The target is an ECF-type RNA polymerase sigma factor from Bacteroides.

Target sequence: MPHKEDDISYLLSQISEGNSSCFEKMYKRYFKKCYSIALYFVQSTSSAEDVLSDVFLTLWHKRENLKDVKDWDSYLFITTKNHAITFLEKNRQDNLSSIDQIIIEIPGNDLTPEEKLLKKDMEECMQQAIRQLPEKTRIVYCMAKEDHMSYKQISEALDISERTVNTHMTTAIRRLTENLQKYFR

Starting minibinder: SPDYTGLTFEQAYEQDTERAIRLIARAWGTDDTSNARRIVERLLEGFKESMSNPARADLLWKRVLRFVRDNFGEEAADTILALWLFLRLLAD

In silico complex, binder last:
């Protein structure tokens, strides 16, 4: 006779009656499968762990219905997939709300002393990043940004093509991005 | 690092906009970019609205970068930084 206590139907019947030891056995048996399914959808280990916790909490909460499940592997796959999809949708909504809140909260006219220090620090970091540009790129950038010259005016003033002016400007963006990301980490 | 070779300034801006959208959609585990596009458009809109007030633009930038980095990763944050720099130049 096969071992009755190892049969999934027996475990689910015991779980439905509130047997937490049998629930732990089911959890340990199926954990890796559910984790792999969750990770496939959410593609983050911490998110997959959150999905798994929610899945097994839900299974325990509705344990009285588990004895009626005829295909446990299919039920777990569908349940884990649905929880992962719900997790992703909630995360998108929370991010949208958070961005709107950041934009709304930015002060208009009166900066606190802390905000004034942050502004000054940012200005210093920007000037440092501009000083690190290659000399010709810095000259073109400053003519465009500070002197408000068009690419054509810069091209004529420096006796270079507008294509070369454009290359200096895109080089400036790339270099400034690299230098500024270092200062804000 | 982005590669702008052969691109106009406006084309480079458009390339980084689409890159930011793809990076955010990827962080959510989806090929559907519609929600990520809304995020990026809202961020760019917010920066454009703040350009008449440089103190507000600086503060928005710092908070936006932290949010993007924490939720979508360093590459997305670097791409949003580049977009902000593009917009600062276009604002003149």

All structures and outcomes described here are computed predictions, and none has been tested experimentally.

## Variant 1: L89A

L89A ranks far lower than the starting design. Binder Leu89, in helix 4, lies against target Tyr141, Lys145, Met169 and Ile173. With alanine, no reliable complex is predicted, which suggests that the starting design, at least, depends on this packing.

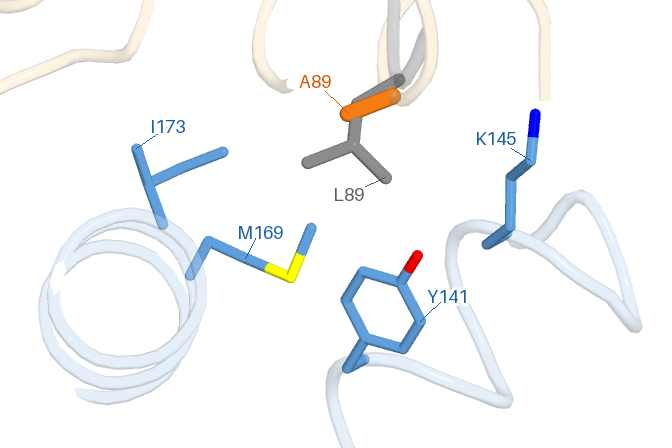
L89A superposed on the earlier pose, with the old side chain gray, the new one orange, and target Tyr141, Lys145, Met169 and Ile173 blue. Only one of the repeated predictions is pictured each time, with dashes for its possible hydrogen bonds; the text follows the consensus of the predictions, so the two can differ.

## Variant 2: F72L

With F72L, the design again ranks far lower. Binder Phe72, in helix 3, rests on target Asn95. Leucine may cover that residue less well than a flat ring, but the variant's placement is too uncertain to tell.

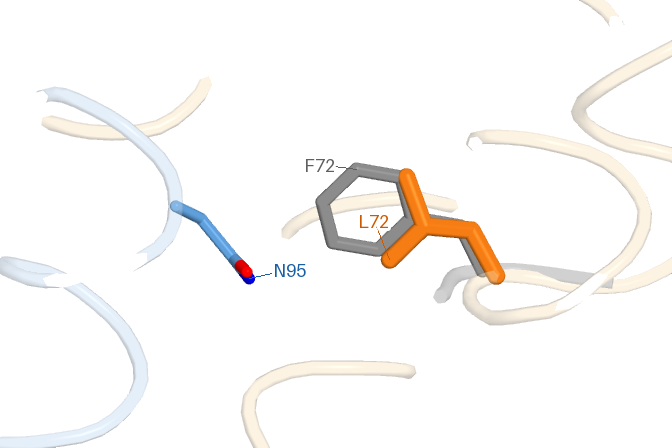
F72L superposed on the earlier pose, beside target Asn95.

## Variant 3: R42Q

R42Q also ranks much lower. Binder Arg42, in helix 2, forms a salt bridge with target Asp100 and contacts Ile103. Neutral glutamine cannot pair charges, which may be why the binder finds no convincing position.

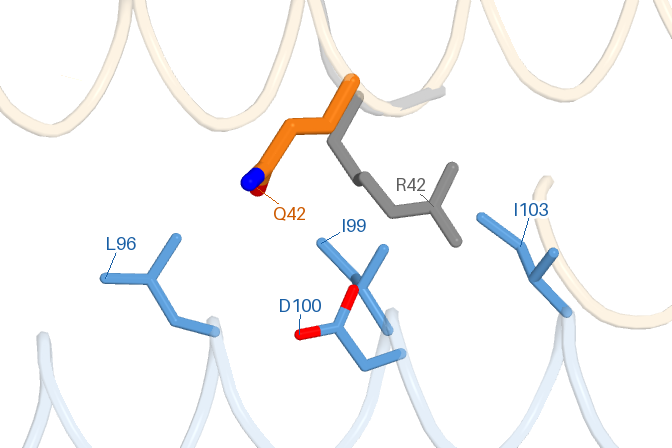
R42Q superposed on the earlier pose, near target Asp100 and Ile103.

## Variant 4: N53D+A82M

Together, N53D+A82M rank far lower. Binder Asn53, in a loop, grazes target Pro107 and Gly108, while Ala82 in helix 4 sits against target Thr177. Methionine might crowd that spot, but no dependable complex emerges and the mutations cannot be separated.

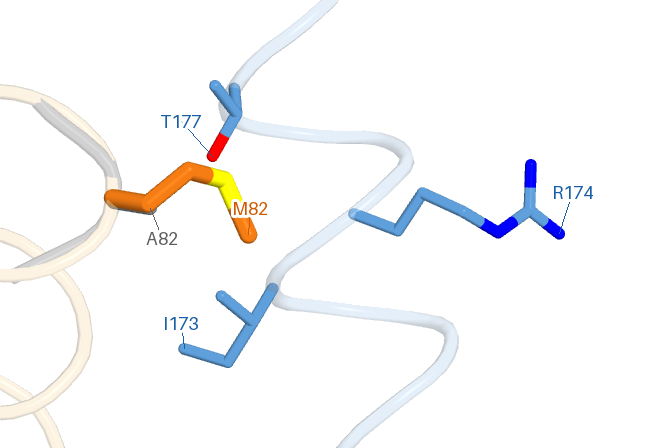
A82M superposed on the earlier pose, near target Ile173, Arg174 and Thr177.

## Variant 5: W28E+L59V

W28E+L59V ranks higher and becomes the running best. In binder helix 1, Glu28 retains tryptophan's packing against target Arg92 and adds a backbone hydrogen bond to it, along with a hydrogen bond to Asn95. In helix 3, the shorter Val59 keeps target Glu115 but loses Leu118. The new polar contacts plausibly help, though neither mutation is tested alone.

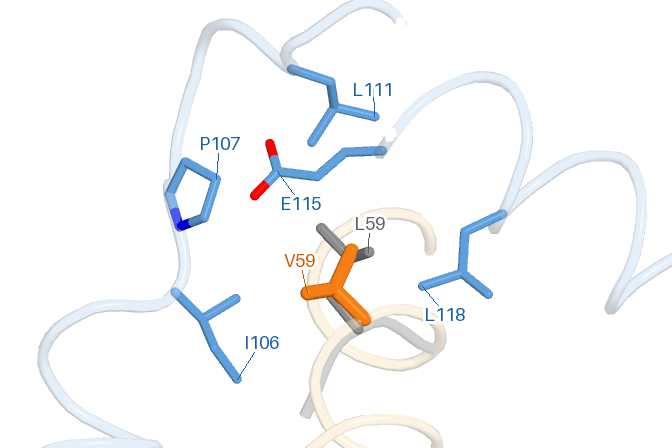
L59V with target Leu111, Glu115 and Leu118.

## Variant 6: D58W

Adding D58W ranks the design higher still, and the mutation is carried forward. Binder Asp58, in helix 3, touches target Met122 but puts negative charge near Glu123. Tryptophan spreads across Met122, Glu123 and Met126, probably both relieving repulsion and burying nonpolar surface.

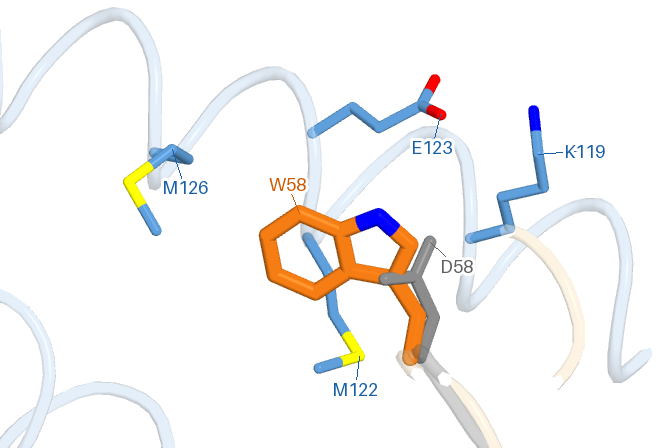
D58W with target Met122, Glu123 and Met126.

## Variant 7: Y4D+N35R+W58F+R88W

Y4D+N35R+W58F+R88W ranks lower than the running best. Binder Asp4 gives up tyrosine's packing on target Thr170, Ile173 and Arg174, and Arg35 loses the hydrogen bond to target Arg92. Binder Phe58 contacts target Lys119 and Met122 but no longer Glu123 or Met126, whereas Trp88 gains packing. The smaller ring at 58 is one possible cause among several.

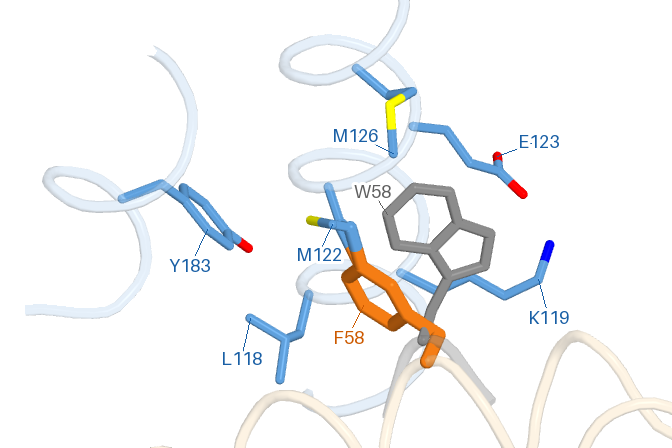
W58F with target Lys119, Met122, Glu123 and Met126.

## Variant 8: Y4E+R26Y+K62Q+L65S

The combination Y4E+R26Y+K62Q+L65S ranks far lower. Binder Glu4 leaves the target, and position 26 has no stable contact before or after. In helix 3, Gln62 keeps target Leu118 but loses Phe184, which the small, polar Ser65 hardly reaches, unlike leucine. Uncovering that aromatic ring may contribute to the fall.

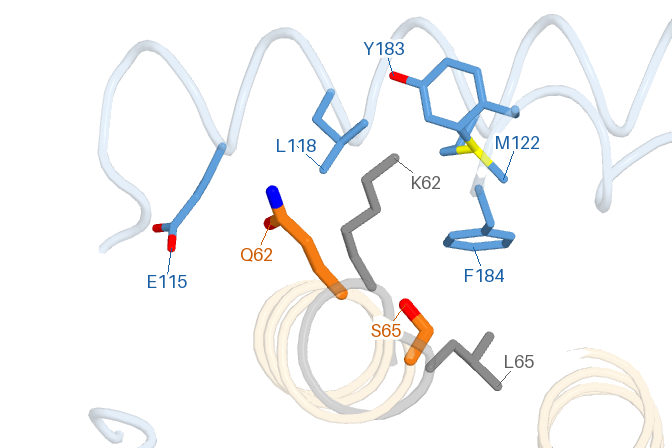
K62Q+L65S with target Leu118 and Phe184.

## Variant 9: V59L+W61L+R88W+L89A

V59L+W61L+R88W+L89A ranks higher and takes over as the running best. Binder Leu59 extends to target Leu111, and Leu61 packs against target Phe184, which tryptophan only brushes. Binder Trp88 keeps the backbone hydrogen bond to target Lys145 while replacing a like charge with packing.

Binder Ala89 surrenders most of leucine's contacts. L89A is costly in the starting design, so the other mutations accumulated since then presumably compensate.

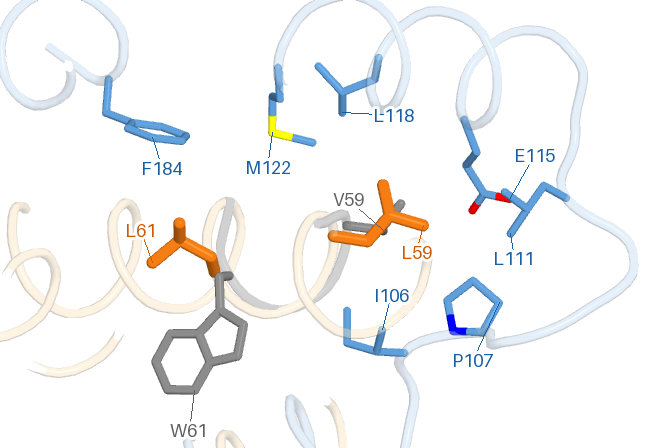
V59L+W61L with target Leu111, Glu115 and Phe184.

## Variant 10: F9G+I39R+L43V+L85R

A far lower rank follows from F9G+I39R+L43V+L85R. In the running best, binder Phe9 covers target Met169 and Ile173, Ile39 and Leu43 meet target Ile99, and Leu85 nestles among target Met126, Ile173, Leu176, Thr177 and Leu180. Shrinking or charging these side chains probably disrupts hydrophobic packing, and no reliable complex is predicted.

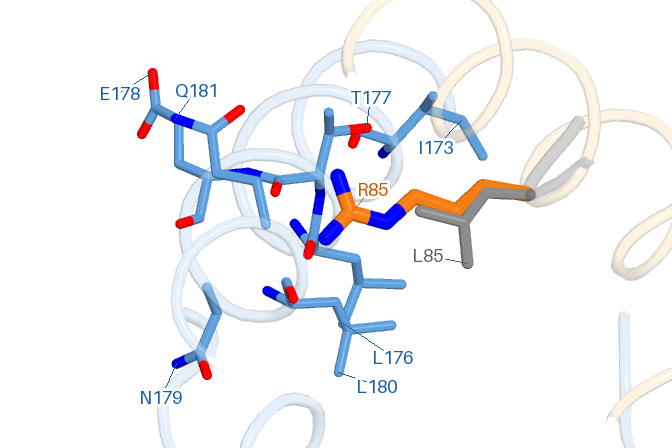
L85R superposed on the earlier pose, near target Ile173, Leu176, Thr177 and Leu180.

## Variant 11: N35R

N35R alone ranks about the same and is not kept. Like asparagine, binder Arg35 in helix 2 hydrogen-bonds to the backbone of target Arg92. Its added packing on target Leu96 may be offset by repulsion from Arg92.

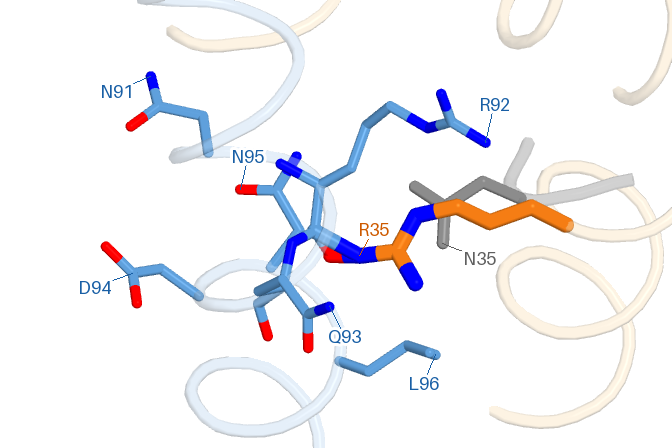
N35R with target Arg92 and Leu96.

## Variant 12: P2D+N53D+L59V+L85F

With P2D+N53D+L59V+L85F, the design ranks lower. Binder position 2 stays peripheral, Asp53 loses asparagine's hydrogen bond to the backbone of target Gly108, and Val59 falls short of target Leu111. Binder Phe85 keeps leucine's neighbours. Either the lost loop contacts or the bulkier ring could be responsible.

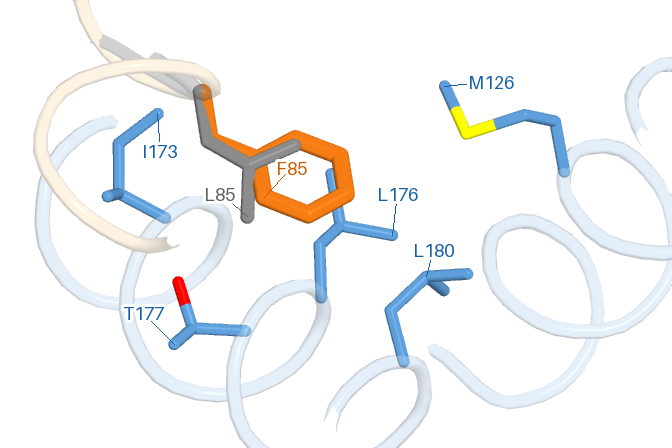
L85F with target Met126, Ile173, Leu176, Thr177 and Leu180.

## Variant 13: N35D+L59N+E74W+L85Y

N35D+L59N+E74W+L85Y likewise ranks lower. Binder Asp35 trades its hydrogen bond to target Arg92 for a salt bridge, while Trp74 replaces a salt bridge to target Arg185 with packing. The binder's polar Asn59 largely withdraws from target Leu111 and Glu115, and Tyr85 occupies leucine's site. The losses at 59 and 74 are plausible causes, but neither is isolated.

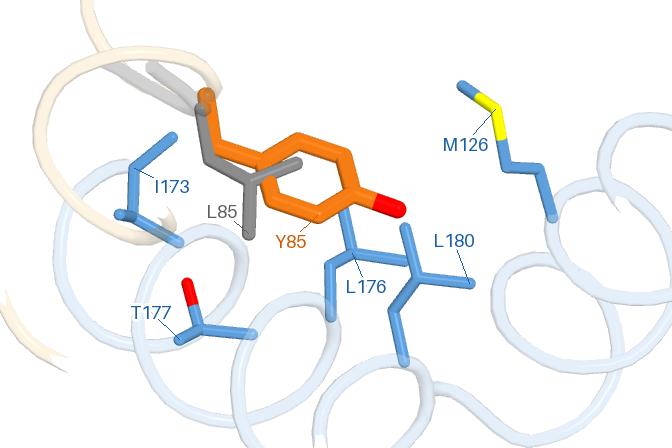
L85Y with target Met126, Ile173, Leu176, Thr177 and Leu180.

## Variant 14: Y4D

On its own, Y4D ranks about level with the running best, which stays unchanged. The binder's N-terminal loop loses its packing on target Thr170, Ile173 and Arg174 and its hydrogen bond to Glu178. In possible compensation, binder Phe9 reaches Thr170 and binder Asp16 forms a salt bridge with Arg174.

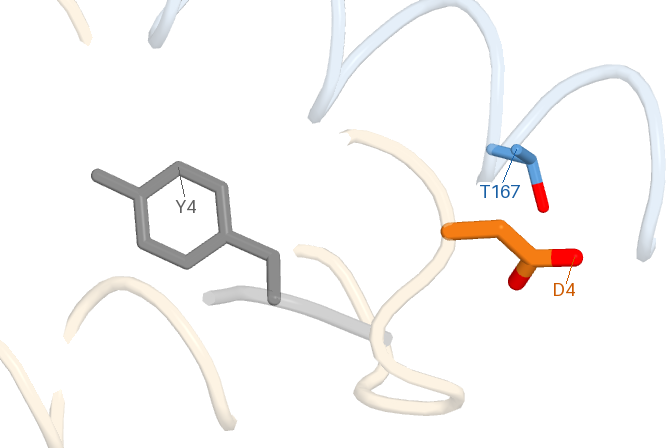
Y4D near target Thr167, with the old binder superposed on the new pose.

## Variant 15: R56K+F67L+L81K+A82L

R56K+F67L+L81K+A82L ranks much lower. Binder Lys56 lacks arginine's hydrogen bonds to the backbone of target Ile103 and Ile106, and Leu67 no longer reaches target Asn95. Binder Lys81 forfeits most of leucine's packing on target Thr177, Leu180, Gln181 and Phe184, while Leu82 stays against Thr177. Several losses probably add up.

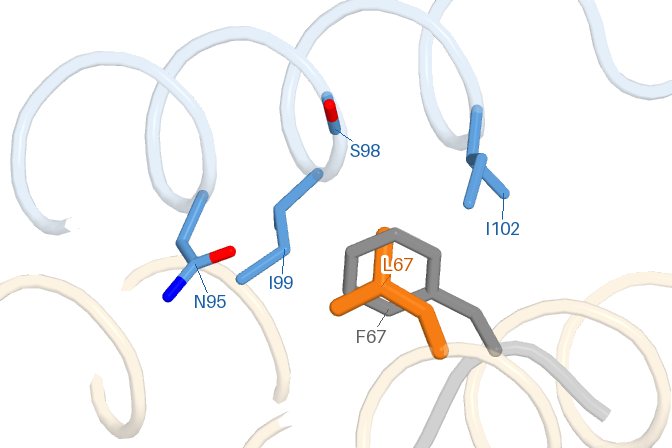
F67L with target Asn95, Ser98, Ile99 and Ile102.

## What the predictions favor

The best design overall is variant 9, which ranks far higher than the start and has a confidently predicted interface. It carries W28E+D58W+W61L+R88W+L89A, with position 59 back at leucine.

Final sequence: SPDYTGLTFEQAYEQDTERAIRLIARAEGTDDTSNARRIVERLLEGFKESMSNPARAWLLLKRVLRFVRDNFGEEAADTILALWLFLWALAD

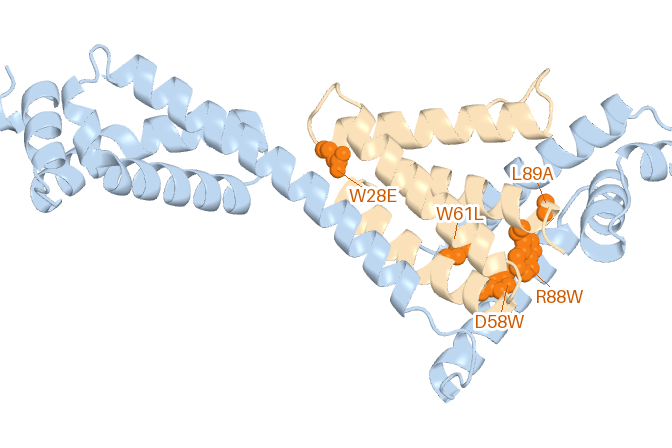
The final complex, with the target pale blue, the binder pale orange and the side chains that differ from the start as orange spheres.

The predictions favor a hydrophobic face along binder helices 3 and 4. The clearest preference is for tryptophan over aspartate at 58, across target Met122, Glu123 and Met126. Combined mutations also point, less firmly, to leucines at 61, 65 and 81 around target Phe184, and at 85 beside target Leu176 and Leu180.

Along the target helix from Arg92 to Ile103, single mutations in the starting design support binder Arg42 opposite Asp100 and binder Phe72 on Asn95. Grouped mutations are consistent with a polar residue at binder position 28 and nonpolar ones at 39, 43 and 67, and elsewhere with keeping binder Phe9 and Arg56.

Binder position 4 tolerates aspartate and position 35 arginine, whereas alanine at 89 is accommodated only alongside other mutations. The predictions argue against putting charges into the hydrophobic patches, shrinking their side chains without compensating packing, or placing an acidic residue next to target Glu123.